Reading the interface of a minibinder against an HdeA/HdeB family protein

The starting design is an 83-residue minibinder that lays its first and third helices against a mostly helical surface of its target, an HdeA/HdeB family protein from Hyphomicrobiales. Every structure and outcome here is computed, and none is measured.

Starting design: DPALLFIQKNLILLAAMINLAGGDDMVKLKKKYKKRIKKLAEKIMQSDDPEEYMEKMNKEVFKFQEEFLLLKAKKAKKKKKSD

Target: MFFRNALVAATVSFSAFAAHAADPIGIPACDDFLTKYEACISGKVPEAQKSMFQGQIDQMRKSWTDLAKNPQTKPSMEAMCKSSSDQMKTAVSAYGCTF

The two are predicted to dock like this:
Amino acid sequence: MFFRNALVAATVSFSAFAAHAADPIGIPACDDFLTKYEACISGKVPEAQKSMFQGQIDQMRKSWTDLAKNPQTKPSMEAMCKSSSDQMKTAVSAYGCTF
Amino acid sequence: DPALLFIQKNLILLAAMINLAGGDDMVKLKKKYKKRIKKLAEKIMQSDDPEEYMEKMNKEVFKFQEEFLLLKAKKAKKKKKSD
């Protein structure tokens, strides 16, 4: 029996094993943000620092997945994720990433 | 320099929430998370072992997002029921 402490959400893809095969959030702006943020980390961050950002991405994906399943929080997630992308676009030239 | 980059990316996400949470009804929520995240950024910059503070900073950004979305939902339901 393999047990993950992720709120006993049994078999909710143990993302630690499939670093780039995570389930989509299901909200277009959120999936777009994560795709671009992951590409930025993969392409522009030195290997020694990637794990710290990947941990952030894993936490973000888990959080956003839970919020997308909740009908109370789902309706405003598109706007939240779009705001995140817009702010990242403004700052991204300083980091060499494209959004 | 990696800690600085990490802080900068989280401050960008914080700024996204501050802009999205515009309006007087979100003032207390914005102040709470701005204060918490600012303190964690200071601890990250001052610490020789900042990893714990970095993880906490991530969690605070995500808690802000969740709390904002829940407050928006509660206000929308109240408005429907009272109208």

Binder helix 1 runs from target Gln49 and Tyr95, past Phe33 and Met88, to Met80. Helix 3 follows the target from Met52, past Trp64, to Gln72. Each change is made to the binder's parent sequence, meaning the best design so far.

Problem: Met54, in helix 3, rests against target Met52. Would swapping the parent sequence for the Met54Ala variant improve predicted binding?

Solution: No, it is a lateral move, and the parent stays. Alanine still reaches target Met52, suggesting that the long side chain is dispensable.

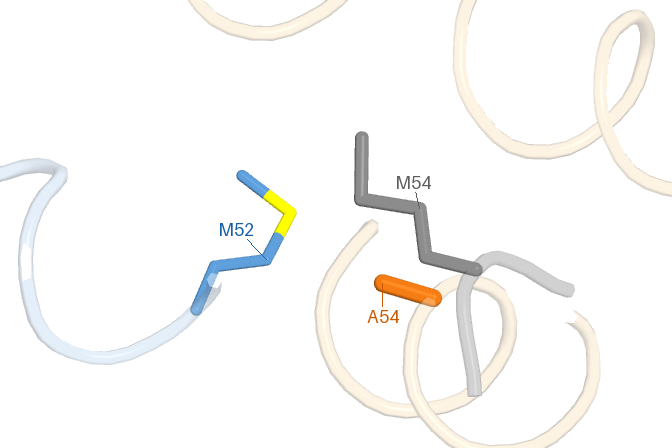
Met54Ala beside target Met52, with the old side chain gray, the new one orange and the target's residues blue. Here and below, any dashes link polar atoms that lie close in one sampled model; some don't hold up in repeat predictions, and the text doesn't count them.

Problem: Leu13, in helix 1, nestles against target Phe33 and Met88. Is the Leu13Tyr variant predicted to outperform the parent sequence?

Solution: No, it underperforms. Tyrosine meets target Ser84 instead, and binder Ala16 loses its backbone hydrogen bond to target Ser83. The ring is probably too bulky.

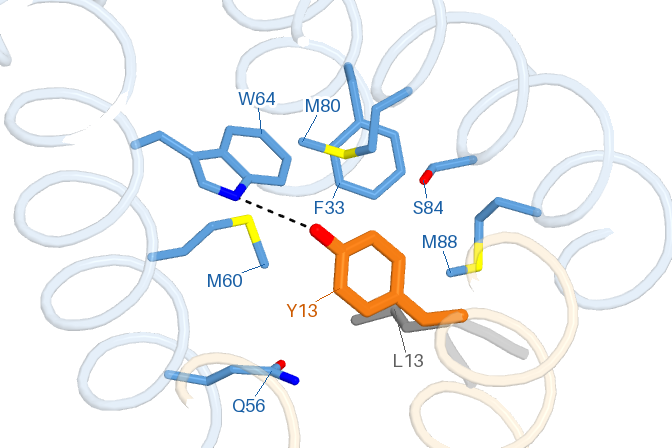
Leu13Tyr among target residues including Phe33, Ser84 and Met88.

Problem: Glu55, in helix 3, grazes target Gln59. Is predicted binding preserved, improved or reduced following Glu55Lys?

Solution: Preserved. Lysine only brushes target Gln56 and Gln59, so charge seems to matter little beside these neutral amides.

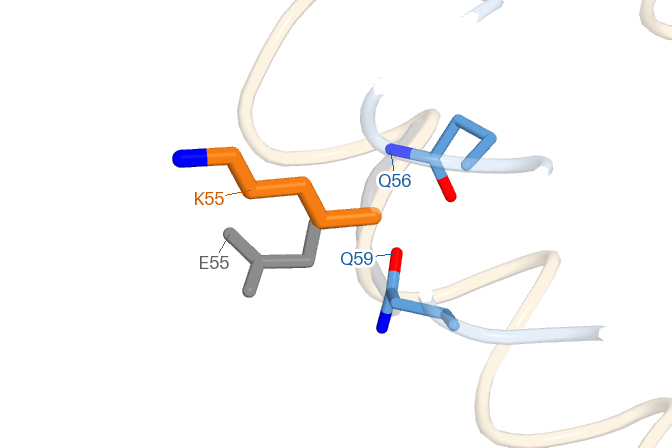
Glu55Lys with target Gln56 and Gln59.

Problem: Lys77, in helix 3, just reaches target Gln72. Will Lys77Gln let the modelled binder engage the target more strongly?

Solution: No, about as strongly. Glutamine makes the same faint contact, probably too peripheral to matter.

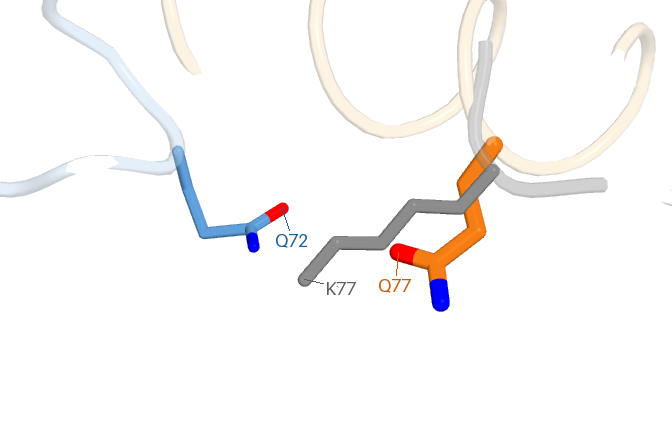
Lys77Gln near target Gln72.

Problem: Gln65, in helix 3, lies against target Trp64 and Met80 and hydrogen-bonds to the tryptophan. Would adopting Gln65Ile improve predicted binding?

Solution: No, it is a setback. Isoleucine only skims target Trp64, Leu67 and Met80. Its hydrocarbon side chain cannot form the hydrogen bond, a likely cause of the decline.

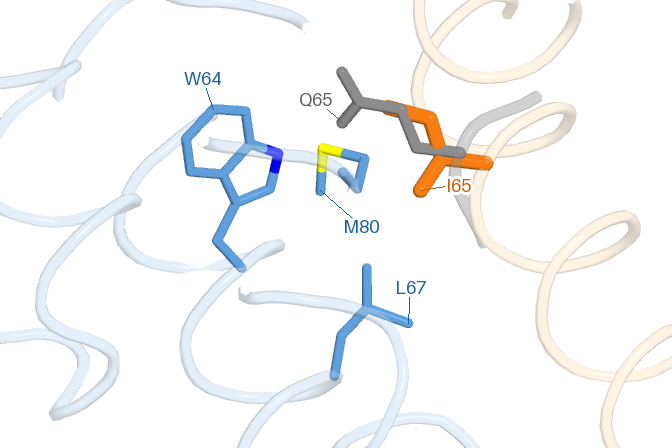
Gln65Ile with target Trp64, Leu67 and Met80.

Problem: Gln65Leu puts leucine in place of that same partner of target Trp64. Is this variant predicted to outperform the parent sequence?

Solution: No, it underperforms by a wide margin. Leucine does settle against target Trp64, Leu67 and Met80, but nonpolar contact apparently cannot replace the hydrogen bond.

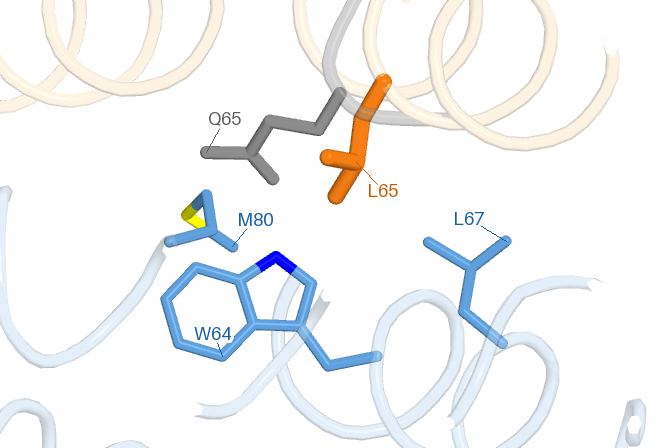
Gln65Leu with target Trp64, Leu67 and Met80.

Problem: Leu69, in helix 3, sits among target Leu67, Thr73, Ser76, Met77 and Met80. Is predicted binding preserved, improved or reduced following Leu69Asn?

Solution: Greatly reduced. Asparagine keeps target Thr73 and hydrogen-bonds to Ser76, but the leucine and methionine contacts go and the binder shifts. This greasy patch seems to need a nonpolar partner.

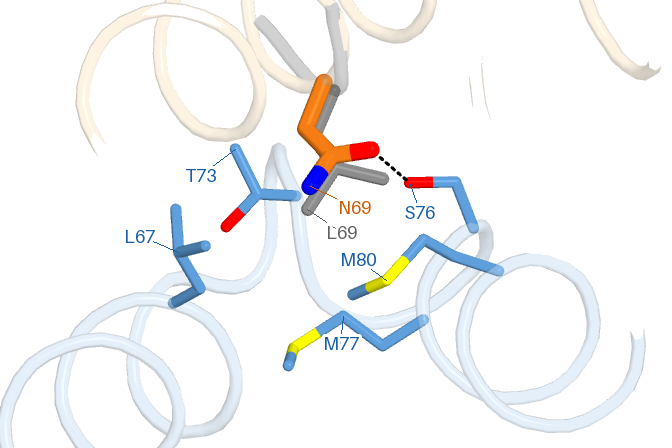
Leu69Asn among target Leu67, Thr73, Ser76, Met77 and Met80.

Problem: Return to Leu13, against target Phe33 and Met88. Will Leu13Asp let the modelled binder engage more strongly?

Solution: No, about as strongly. Aspartate makes only glancing contact with target Phe33 and Ser84. Set beside tyrosine, this suggests that excess bulk costs more than lost hydrophobicity, though the contacts do not explain why a charge is tolerated.

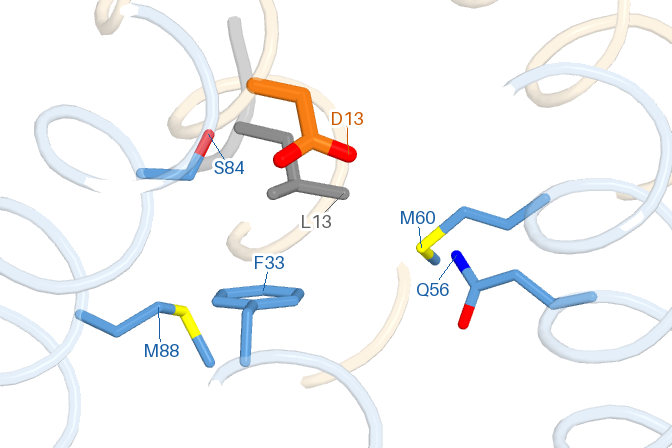
Leu13Asp among target residues including Phe33, Ser84 and Met88.

Problem: Lys59, in helix 3, brushes target Gln59. Would swapping the parent sequence for the Lys59Arg variant improve predicted binding?

Solution: No, it is a sideways step. Arginine keeps both the positive charge and the marginal contact, so it probably offers nothing new.

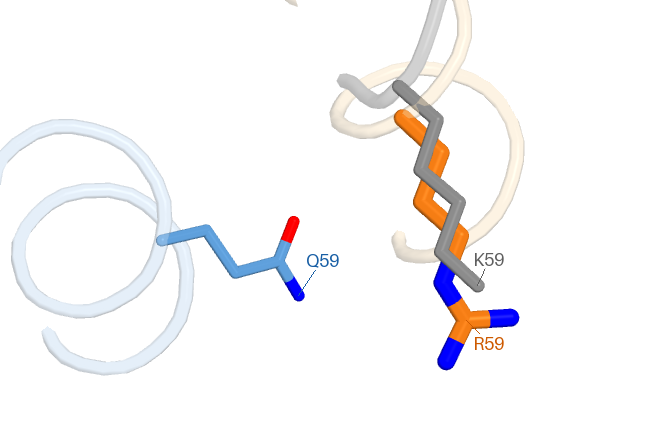
Lys59Arg near target Gln59.

Problem: Consider Gln65 again, hydrogen-bonded to target Trp64. Is the Gln65Arg variant predicted to outperform the parent sequence?

Solution: No, it falls far short, and the binder cannot be placed reliably on the target. Arginine may be too long or its charge unwelcome, but there are no trustworthy contacts to tell us.

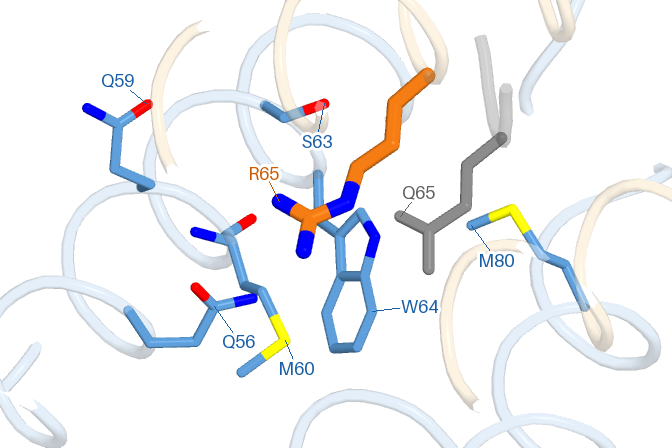
Gln65Arg with target residues including Met60, Trp64 and Met80.

Problem: Ile12, in helix 1, contacts target Gln87, Met88 and Ala91. Is predicted binding preserved, improved or reduced following Ile12Thr?

Solution: Improved, and this variant becomes the parent sequence. Threonine keeps the same neighbours. Binder Pro2 gains contact with target Val45, Pro46 and Phe53, while losses include the hydrogen bond from binder Gln8 to target Tyr95. The smaller side chain may let helix 1 seat better.

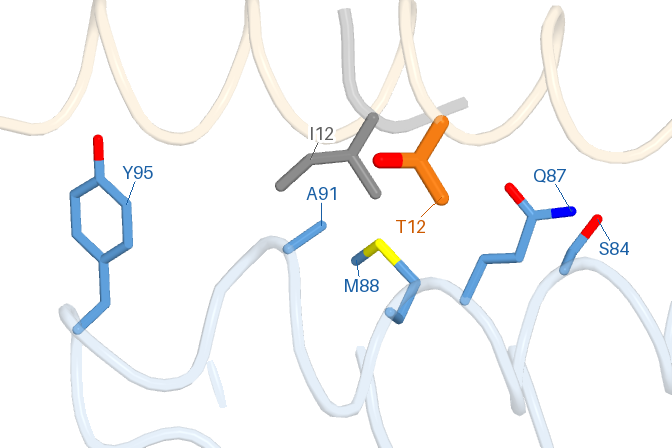
Ile12Thr with target residues including Gln87, Met88 and Ala91.

Problem: Asp1, just ahead of helix 1, grazes target Tyr95. Will Asp1Ser let the modelled binder engage more strongly?

Solution: Yes, more strongly, and the parent sequence now carries Ile12Thr + Asp1Ser. Serine grazes the same tyrosine, so the contacts leave this gain unexplained.

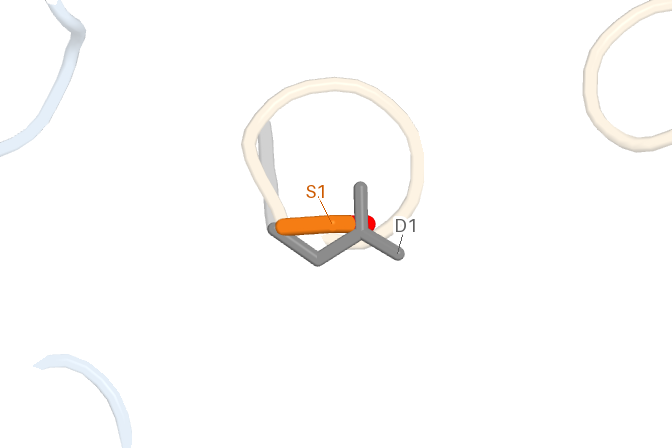
Asp1Ser, with no target residue close enough to draw.

Problem: In this parent, Lys72 of helix 3 hydrogen-bonds to target Ser76. Would adopting Lys72Tyr improve predicted binding?

Solution: No, it is a lateral change and is not kept. Tyrosine leans on target Ser76 without the hydrogen bond, apparently an even trade.

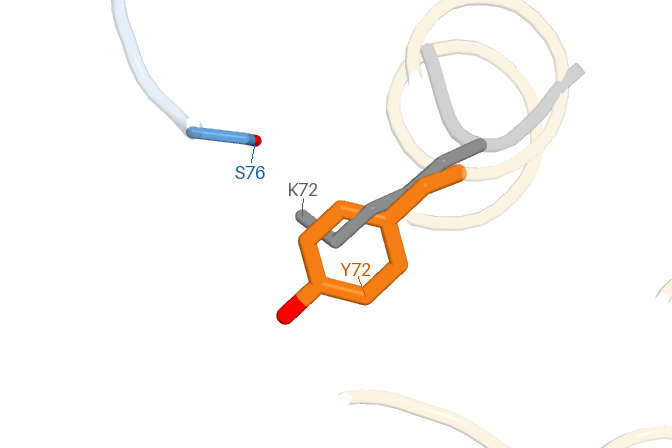
Lys72Tyr beside target Ser76.

Problem: Glu51, in helix 3, lies against target Met52. Is the Glu51Asp variant predicted to outperform the parent sequence?

Solution: No, it underperforms. Aspartate is a methylene shorter but keeps the charge and the neighbour, so the contacts offer no clear reason.

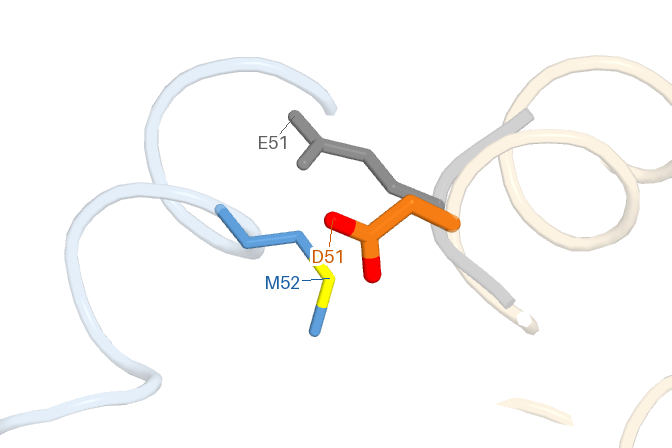
Glu51Asp beside target Met52.

Problem: Met54 now touches target Phe53 as well as Met52. Is predicted binding preserved, improved or reduced following Met54Val?

Solution: Reduced. Valine keeps target Met52 but loses Phe53, and the binder moves. Since alanine is tolerated in the earlier parent, the trouble may be valine's branching near the backbone, which suits helices poorly.

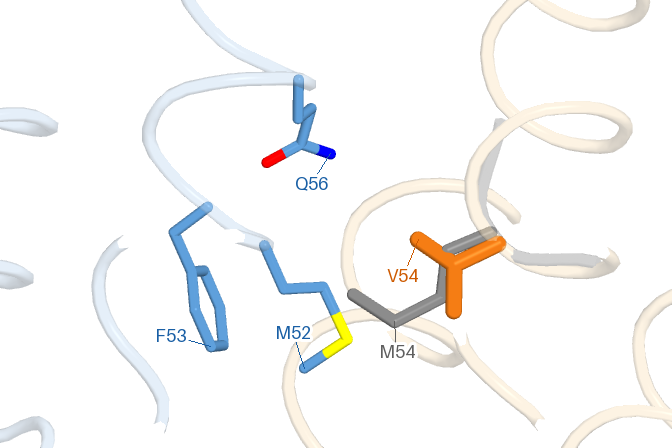
Met54Val with target Met52, Phe53 and Gln56.

Problem: Stay with Met54, against target Met52 and Phe53. Will Met54Lys let the modelled binder engage more strongly?

Solution: No, far less strongly. Lysine retains only target Met52, and binder Leu5 loses its backbone hydrogen bond to target Tyr95. A positive charge probably sits badly by these nonpolar side chains.

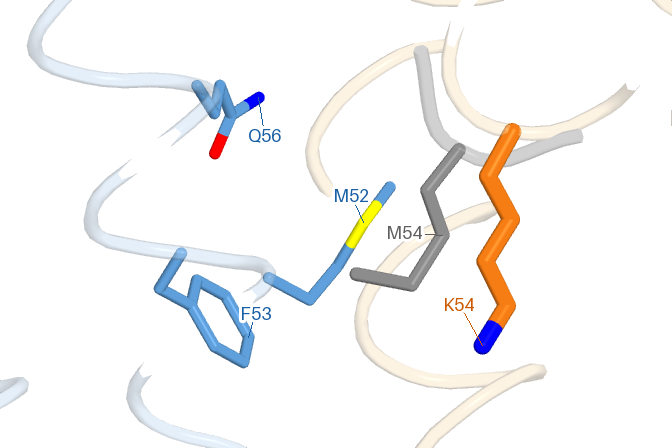
Met54Lys with target Met52, Phe53 and Gln56.

Problem: Ala73, in helix 3, meets Gln72 in a target loop. Would swapping the parent sequence for the Ala73Phe variant improve predicted binding?

Solution: Yes, it is an improvement and is carried forward. Phenylalanine meets the same glutamine, perhaps covering more of it with its flat ring, although binder Asn58 loses its hydrogen bond to target Gln56.

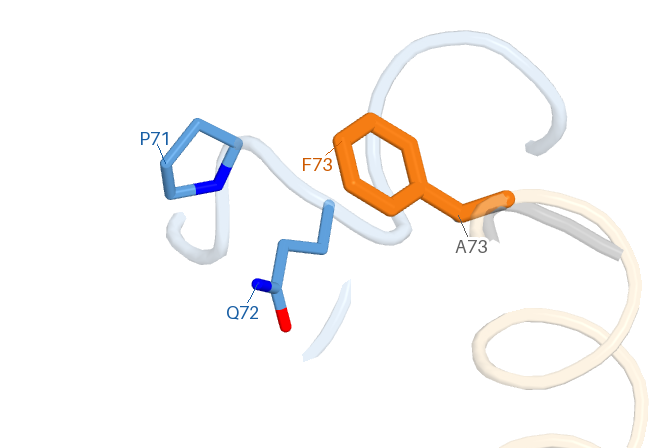
Ala73Phe beside target Pro71 and Gln72.

Problem: Asn19, in helix 1, hydrogen-bonds to target Ser83. Is the Asn19Lys variant predicted to outperform the parent sequence?

Solution: No, it underperforms. Lysine reaches target Gln87 instead, and the hydrogen bond from binder Lys72 to target Ser76 also goes, despite gains elsewhere. The short amide probably fits target Ser83 better.

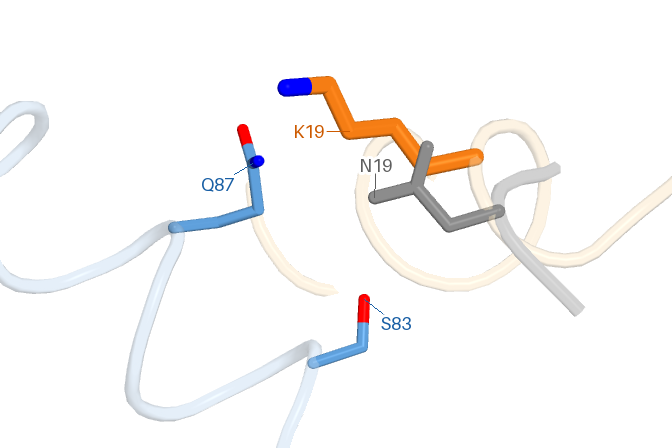
Asn19Lys with target Ser83 and Gln87.

The best design overall is Asp1Ser + Ile12Thr + Ala73Phe. It is predicted to bind far better than the starting design, with a confidently modelled interface.

Final design: SPALLFIQKNLTLLAAMINLAGGDDMVKLKKKYKKRIKKLAEKIMQSDDPEEYMEKMNKEVFKFQEEFLLLKFKKAKKKKKSD

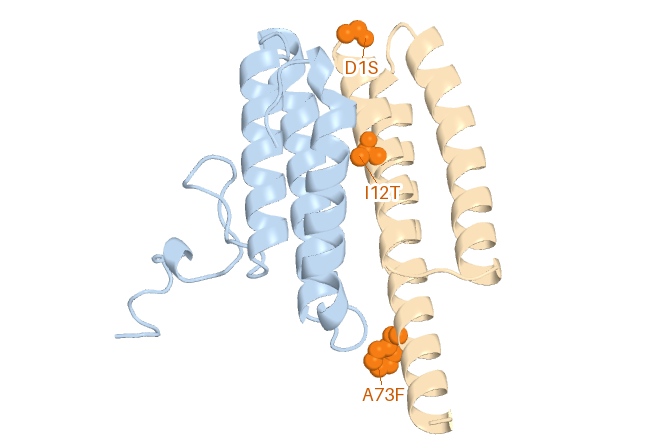
The final complex, with the target pale blue, the binder pale orange and the changed side chains as orange spheres.

What does this target want from a binder? On helix 3, the predictions favor glutamine at 65, hydrogen-bonded to target Trp64, and nonpolar leucine at 69 near target Thr73. They also favor phenylalanine at 73 against target Gln72, with methionine at 54 and glutamate at 51 beside target Met52. Along helix 1, they favor threonine at 12 against target Gln87, Met88 and Ala91, a modest-sized side chain at 13, and asparagine at 19 bonded to target Ser83, with serine starting the chain.

The predictions weigh most heavily against leucine or arginine at binder position 65, asparagine at 69 and lysine at 54. They also disfavor isoleucine at 65, valine at 54, tyrosine at 13, aspartate at 51 and lysine at 19. Binder positions 55, 59, 72 and 77 look more forgiving, at least for the changes tried.